The target is a rhodanese domain-containing protein from Actinomycetota.

Target sequence: MDHTVHEVTVEELAASREGGVTVLDVRSPQEYAQGHVPGAVNVTLEELLSAPAAAGTDGVHVVCQSGHRSAEAVRALQEAGVTAVSVAGGTSAWIESGRDVEGGEQ

Starting nanobody, numbered sequentially along its chain: ELQLVESGGGLVQAGGSLTVSCAASGFTLSGYLMGWSRQAPGKERELVAYIFSSGFINYEDTVKGRFTISRDNAKNTLYLQMNSLKPEDTAMYYCAREDPEYPGHFYWGQGTQVTVSG

Structure prediction before any mutation:
Amino acid sequence: MDHTVHEVTVEELAASREGGVTVLDVRSPQEYAQGHVPGAVNVTLEELLSAPAAAGTDGVHVVCQSGHRSAEAVRALQEAGVTAVSVAGGTSAWIESGRDVEGGEQ
Amino acid sequence: ELQLVESGGGLVQAGGSLTVSCAASGFTLSGYLMGWSRQAPGKERELVAYIFSSGFINYEDTVKGRFTISRDNAKNTLYLQMNSLKPEDTAMYYCAREDPEYPGHFYWGQGTQVTVSG
Repeated sequence: MDHTVHEVTVEELAASREGGVTVLDVRSPQEYAQGHVPGAVNVTLEELLSAPAAAGTDGVHVVCQSGHRSAEAVRALQEAGVTAVSVAGGTSAWIESGRDVEGGEQ
Repeated sequence: ELQLVESGGGLVQAGGSLTVSCAASGFTLSGYLMGWSRQAPGKERELVAYIFSSGFINYEDTVKGRFTISRDNAKNTLYLQMNSLKPEDTAMYYCAREDPEYPGHFYWGQGTQVTVSG
């Protein structure tokens, strides 16, 4: 079976945010606090992997720093039956695109 | 030692409200993924509402808008406020805490029965 992780670009993420999708940032709390996609909620990769079904809302967009952790998270979500996508290039790509970030803890 | 003790279940008429509670001991509940699952006779246990250590909350679609999960960190207690109850909500309701050593596994309480009539 093809286990391809579904990805979106930061441009697609920006558009989906206007539609109210849930964005999960799976980085550490420290990374999140230093700057994250506006409106993203921090759920560490470890916590998400321990209970993917509990973390999932269909259509959830998952972001990390560069795309690796979020791809792992999406794979676990998809195996649990949750429609999810990973953001290619992560928070780094978001920042490089010239878009704003939020700071601080949740 | 870790304990999860549910209470507050009972018989309630359709359209009514009920709050169930889970008293936690042996750990600080705000540091963990916590939540509620339920199991009706002859069915598999299903997720109902979960609150992550960060405070992010996720609800199963059929209870969204009717149920509210919350925690009182001073009392180390988790709550599930259930409104607009339906006969299909009849189940044993279990408090759960993630098991960090075994992904996908939870520590469970003994459960509290909620029965919705009519």

All structures here are computed models, and all outcomes are predictions drawn from them rather than measurements.

The first step is E98S in the binder's CDR3. The glutamate hydrogen-bonds to target S50 and lies close to target E47, which is also negative. The replacement is predicted to stabilize the complex and becomes the running best. Serine only grazes S50, so the gain probably comes from relieving charge repulsion, at the cost of a hydrogen bond.

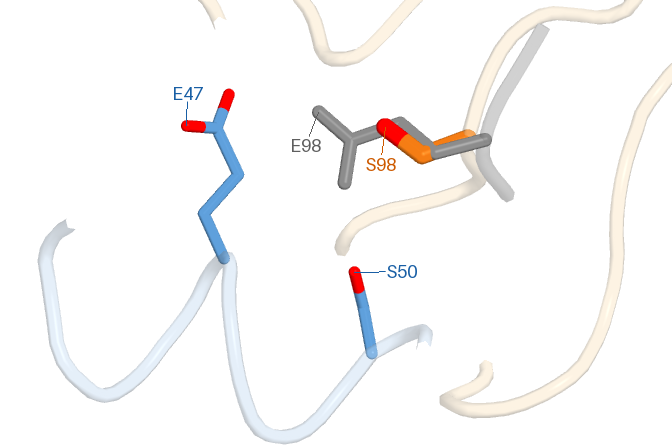
E98S beside target E47 and S50, with the old side chain in gray, the new one in orange and target residues in blue. Dashes in these pictures mark polar contacts in a single prediction; the text goes by what most predictions agree on, which may be fewer bonds.

Next comes F56K in CDR2, where the phenylalanine rests against target T22, L24, V41 and V43. This design scores above the running best and is kept. Lysine retains the V41 contact and hydrogen-bonds to the backbone of target A54 and A55. Its carbon chain and polar tip may suit a patch that mixes nonpolar side chains with exposed backbone, although neighboring contacts also rearrange.

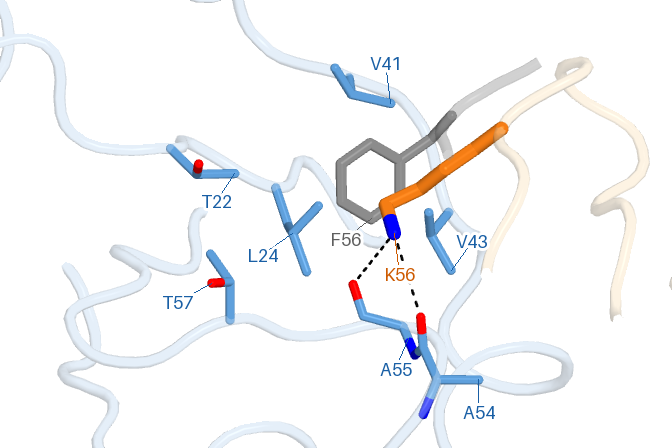
F56K among target T22, L24, V41, V43, A54, A55 and T57.

F106L changes a CDR3 phenylalanine that now only brushes target S50. It scores below the running best, so the phenylalanine stays. Leucine sits more closely against S50, but binder K56 loses its hydrogen bond to target A54, and binder P103 moves from target L49 to E46. These indirect changes may outweigh the closer local fit.

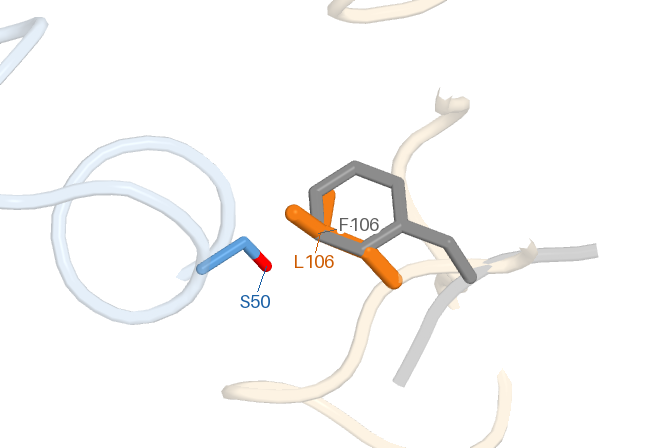
F106L next to target S50.

In CDR2, S53D replaces a serine that hydrogen-bonds to target E47 through both backbone and side chain. The replacement is predicted to destabilize the complex greatly and is dropped. No reliable binding pose emerges, so there are no new contacts to read. A carboxylate facing E47 would plausibly introduce repulsion where the hydroxyl offered a hydrogen bond.

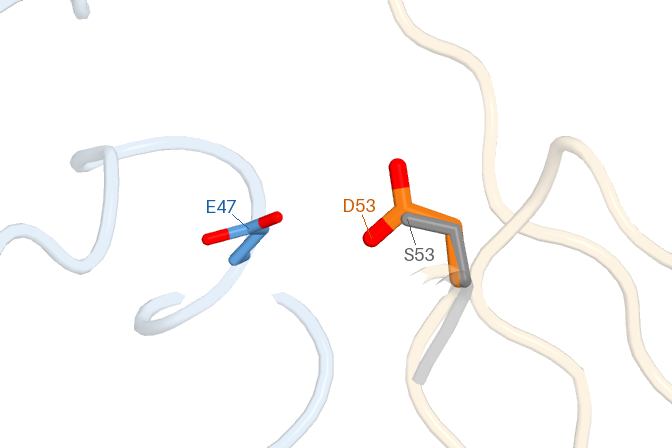
S53D, shown with target E47.

The following step pairs S54N with N58R in CDR2. Binder S54 lies against target N42 and hydrogen-bonds to its backbone, while binder N58 does the same with target A54. The pair scores far below the running best, and neither replacement is kept. The binder cannot be placed with confidence. Larger side chains may disrupt these short-range backbone contacts, but either replacement could be responsible.

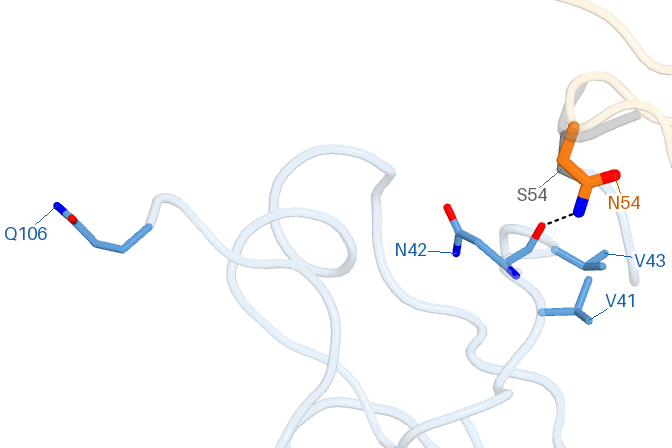
S54N with target V41, N42, V43 and Q106.

S53T adds a methyl group to the CDR2 serine that hydrogen-bonds to target E47. It is predicted to destabilize the complex, and serine remains. Threonine preserves those bonds and adds packing against E47, while binder Y50 loses touch with target A54. The branched side chain may nudge its neighbors, though the local contacts alone do not explain the decline.

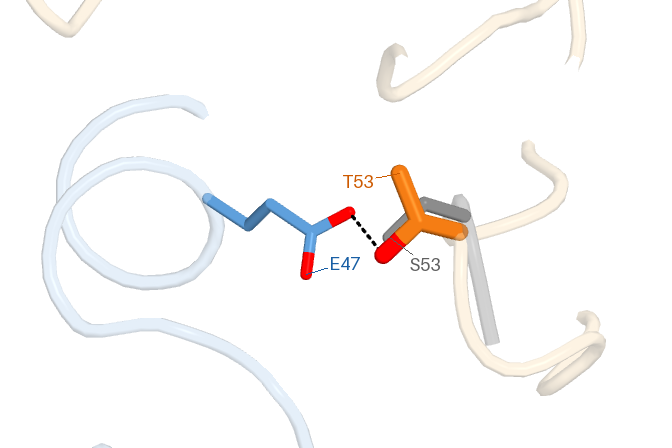
S53T beside target E47.

L33V in CDR1 and S54R in CDR2 are then made together. The leucine leans on target E47, and the serine contacts target N42 and its backbone. The result scores above the running best, and both replacements carry forward. In a shifted pose, valine touches target E47 and A51 and hydrogen-bonds to E47 through its backbone. Arginine lies along target P29 and N42, hydrogen-bonds to N42, forms a salt bridge with target E105 and bonds through its backbone to target Q106. Binder K56 gives up its hydrogen bonds to the target backbone, while binder F52 gains target L48 and framework L47 gains target A53 and A54. Arginine's reach and charge are a plausible source of the gain, but this step cannot divide the credit.

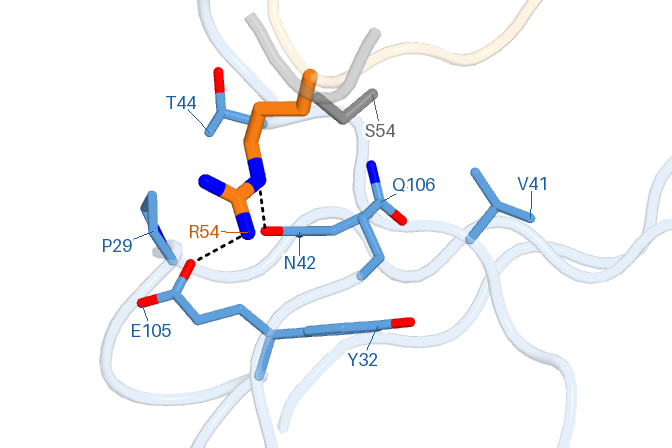
S54R among target P29, Y32, V41, N42, T44, E105 and Q106.

S53R puts a positive charge in place of the CDR2 serine bonded to target E47. It scores below the running best and is set aside. Arginine does form a salt bridge with E47 and a hydrogen bond to target T44, but binder V33 loses its backbone bond to E47 and binder K56 leaves target L24. Accommodating the long side chain seems to cost more than the charge pairing returns.

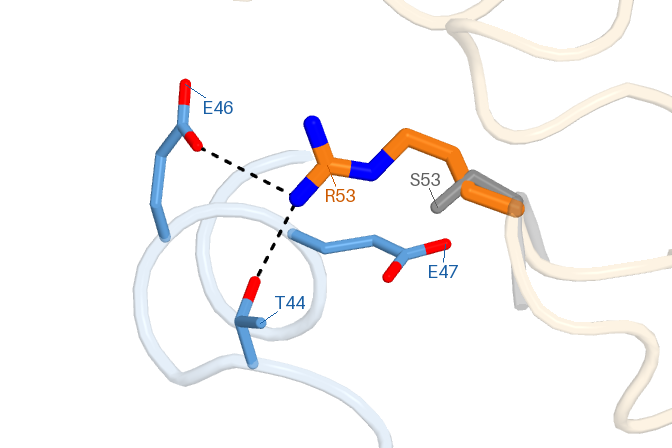
S53R with target T44, E46 and E47.

Another step combines N58L in CDR2 with G104T in CDR3. The asparagine bonds to the backbone of target A54 and touches A55 and G56, while the glycine makes a backbone-to-backbone hydrogen bond with target S50. Together the replacements are predicted to destabilize the complex, and both are discarded. The pose moves: leucine meets target L24, V41 and A55, threonine only skims target A80, and binder V33 parts from target E47. The lost backbone bonds are a likely cause, though the replacements' effects cannot be separated.

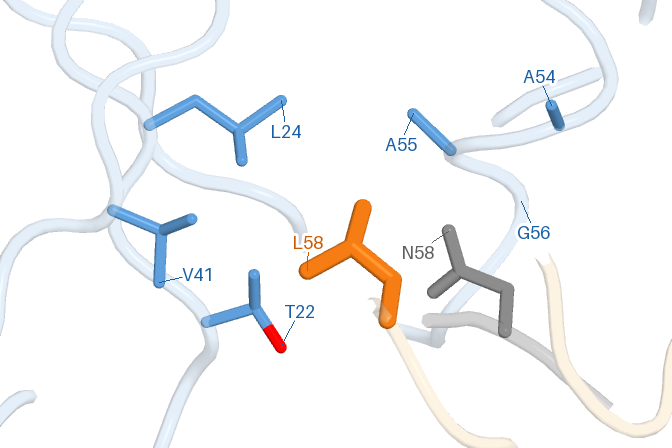
N58L among target T22, L24, V41, A54, A55 and G56.

R54H in CDR2 comes with S98L in CDR3. The arginine engages target P29, N42, E105 and Q106, whereas the serine has only faint contact with target S50 and A51. This design scores far below the running best, which stands. It has no dependable pose. Histidine may be too short and too weakly charged to pair with E105, or leucine may crowd the target helix.

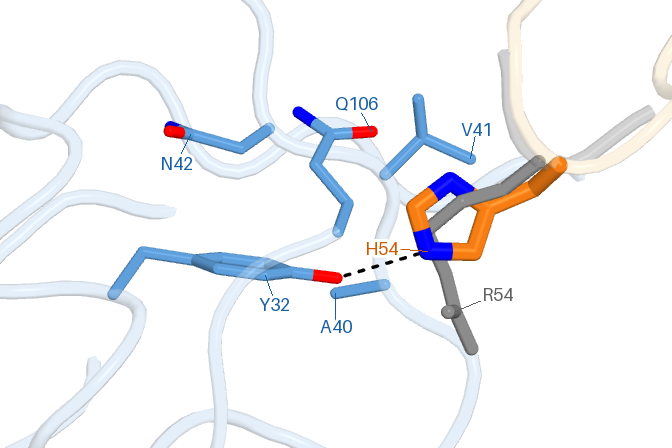
R54H, shown with target Y32, A40, V41, N42 and Q106.

F52H alters the CDR2 ring nestled among target V43, E47, L48, A54 and A55. A large destabilization is predicted, so phenylalanine is retained. Histidine still touches V43, E47 and A54 but misses L48 and A55, and binder V33 loses its backbone bond to E47. A smaller, more polar ring probably fills this mostly hydrophobic site poorly.

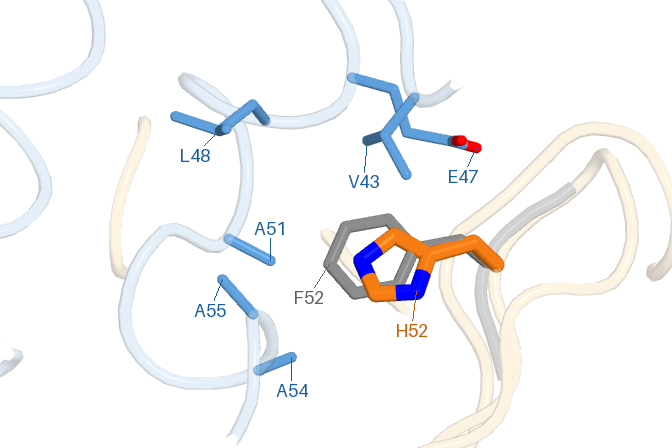
F52H among target V43, E47, L48, A51, A54 and A55.

In CDR1, V33Y replaces the valine that sits against target E47 and A51 and bonds to E47 through its backbone. The design scores far below the running best and is not kept. Its pose is uncertain, so the reason is conjectural: a space that accepts leucine or valine may be too tight for tyrosine.

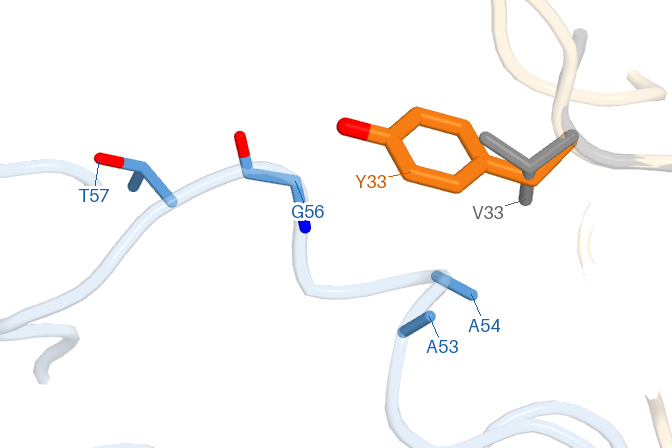
V33Y, shown with target A53, A54, G56 and T57.

G104K gives a side chain to the CDR3 glycine whose backbone pairs with that of target S50. It scores about level with the running best, and glycine stays. Lysine keeps the backbone bond, touches target P52 and forms a salt bridge with target E79, while binder L47 loses target A54. An exposed salt bridge often yields little, because water competes for the charges and the side chain loses freedom, and that may apply here.

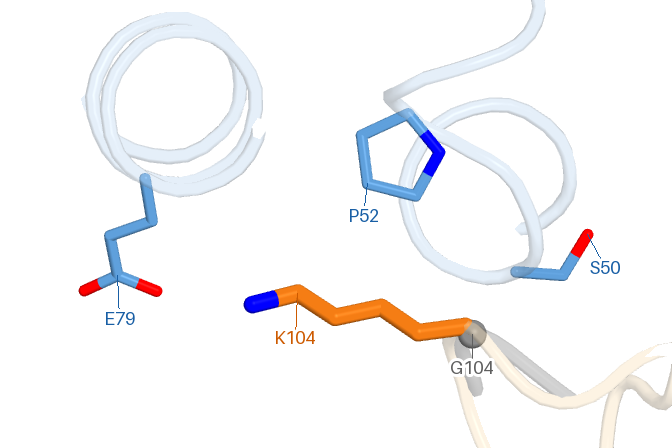
G104K with target S50, P52 and E79.

R54S in CDR2 is next combined with P103L in CDR3. The arginine spans target P29, N42, E105 and Q106, and the proline lightly touches target L49 and S50. The pair is predicted to destabilize the complex greatly and is dropped. Leucine settles against L49 and S50, and serine bonds to Q106 and the backbone of N42. However, the P29 contact and E105 salt bridge vanish, as does the bond from binder V33 to target E47. These losses suggest the arginine matters, but the leucine could also contribute.

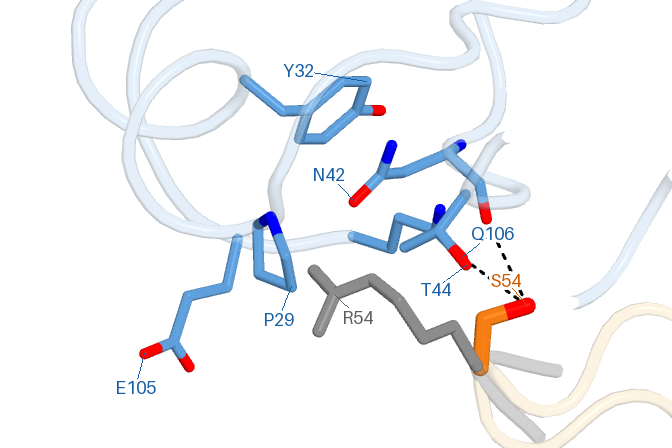
R54S with target P29, Y32, N42, T44, E105 and Q106.

R54S is then made alone, removing the same arginine from its contacts with target P29, N42, E105 and Q106. It too scores far below the running best, so arginine stays. Serine is left bonded only to the N42 backbone, binder V33 again loses its bond to target E47, and binder L47 leaves target A54. Losing arginine is thus enough for a large decline. This design is also the earlier L33V and S54R step without its arginine, which points to S54R as the driver of that gain.

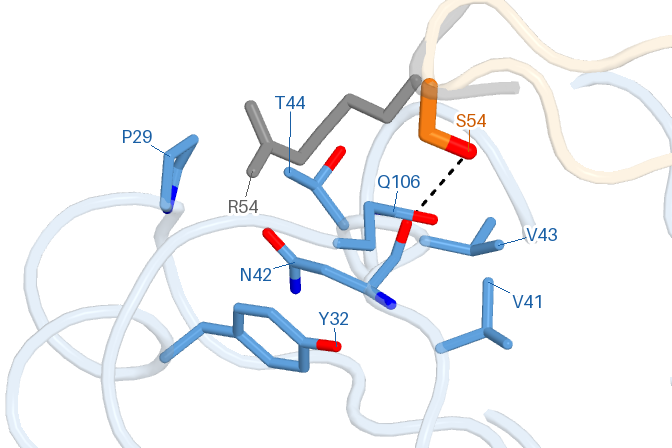
R54S with target P29, Y32, V41, N42, V43, T44 and Q106.

F52Y adds a hydroxyl to the CDR2 ring surrounded by target V43, E47, L48, A54 and A55. It is predicted to destabilize the complex and is not adopted. Tyrosine keeps all those contacts and adds hydrogen bonds to the backbone of target A51 and A55, while binder L47 loses target A54. The new bonds may not repay the cost of taking a hydroxyl out of water and fitting it into this site.

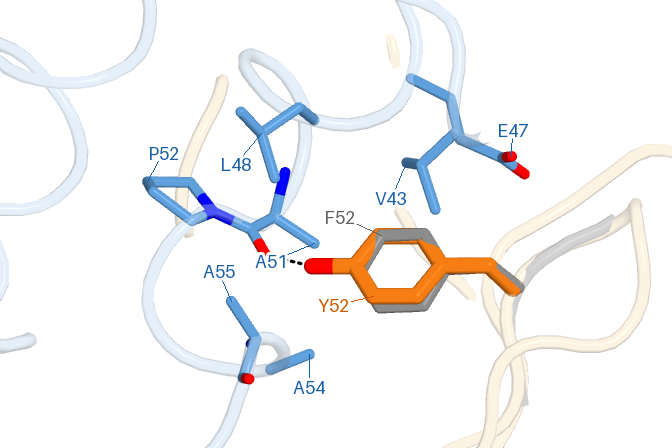
F52Y among target V43, E47, L48, A51, P52, A54 and A55.

The best design overall carries L33V, S54R, F56K and E98S. It scores far above the starting nanobody, and its interface is predicted with confidence.

Final sequence: ELQLVESGGGLVQAGGSLTVSCAASGFTLSGYVMGWSRQAPGKERELVAYIFSRGKINYEDTVKGRFTISRDNAKNTLYLQMNSLKPEDTAMYYCARSDPEYPGHFYWGQGTQVTVSG

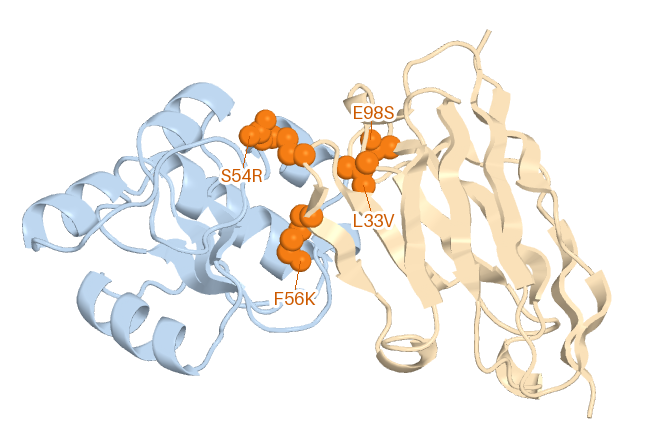
The final complex, with the target in pale blue, the binder in pale orange and side chains that differ from the start as orange spheres.

The predictions favor an interface carried mainly by CDR2. Binder position 52 does best with phenylalanine against the nonpolar patch of target V43, L48, A54 and A55, and position 53 with a small serine that hydrogen-bonds to target E47. Position 54 favors a long, positive arginine reaching past target N42 to E105. At position 56, lysine is preferred to phenylalanine, and in the final model it lies against target L24, V41 and V43.

Around this core, the models favor a modest aliphatic residue at binder position 33 and a small, neutral one at 98. Binder N58 and G104 hold the target backbone at A54 and S50, although position 104 also tolerates lysine. Binder L47, Y50 and F106 add packing on the target's alanines, and framework K64 pairs with target D58, but of these only F106 is tested.

The predictions argue against acidic side chains near target E47, anything larger than serine at binder position 53, polar rings at 52, a bulky aromatic at 33 and shortening the arginine at 54. They also give little reason to add a hydrogen bond or salt bridge if it unsettles contacts already in place.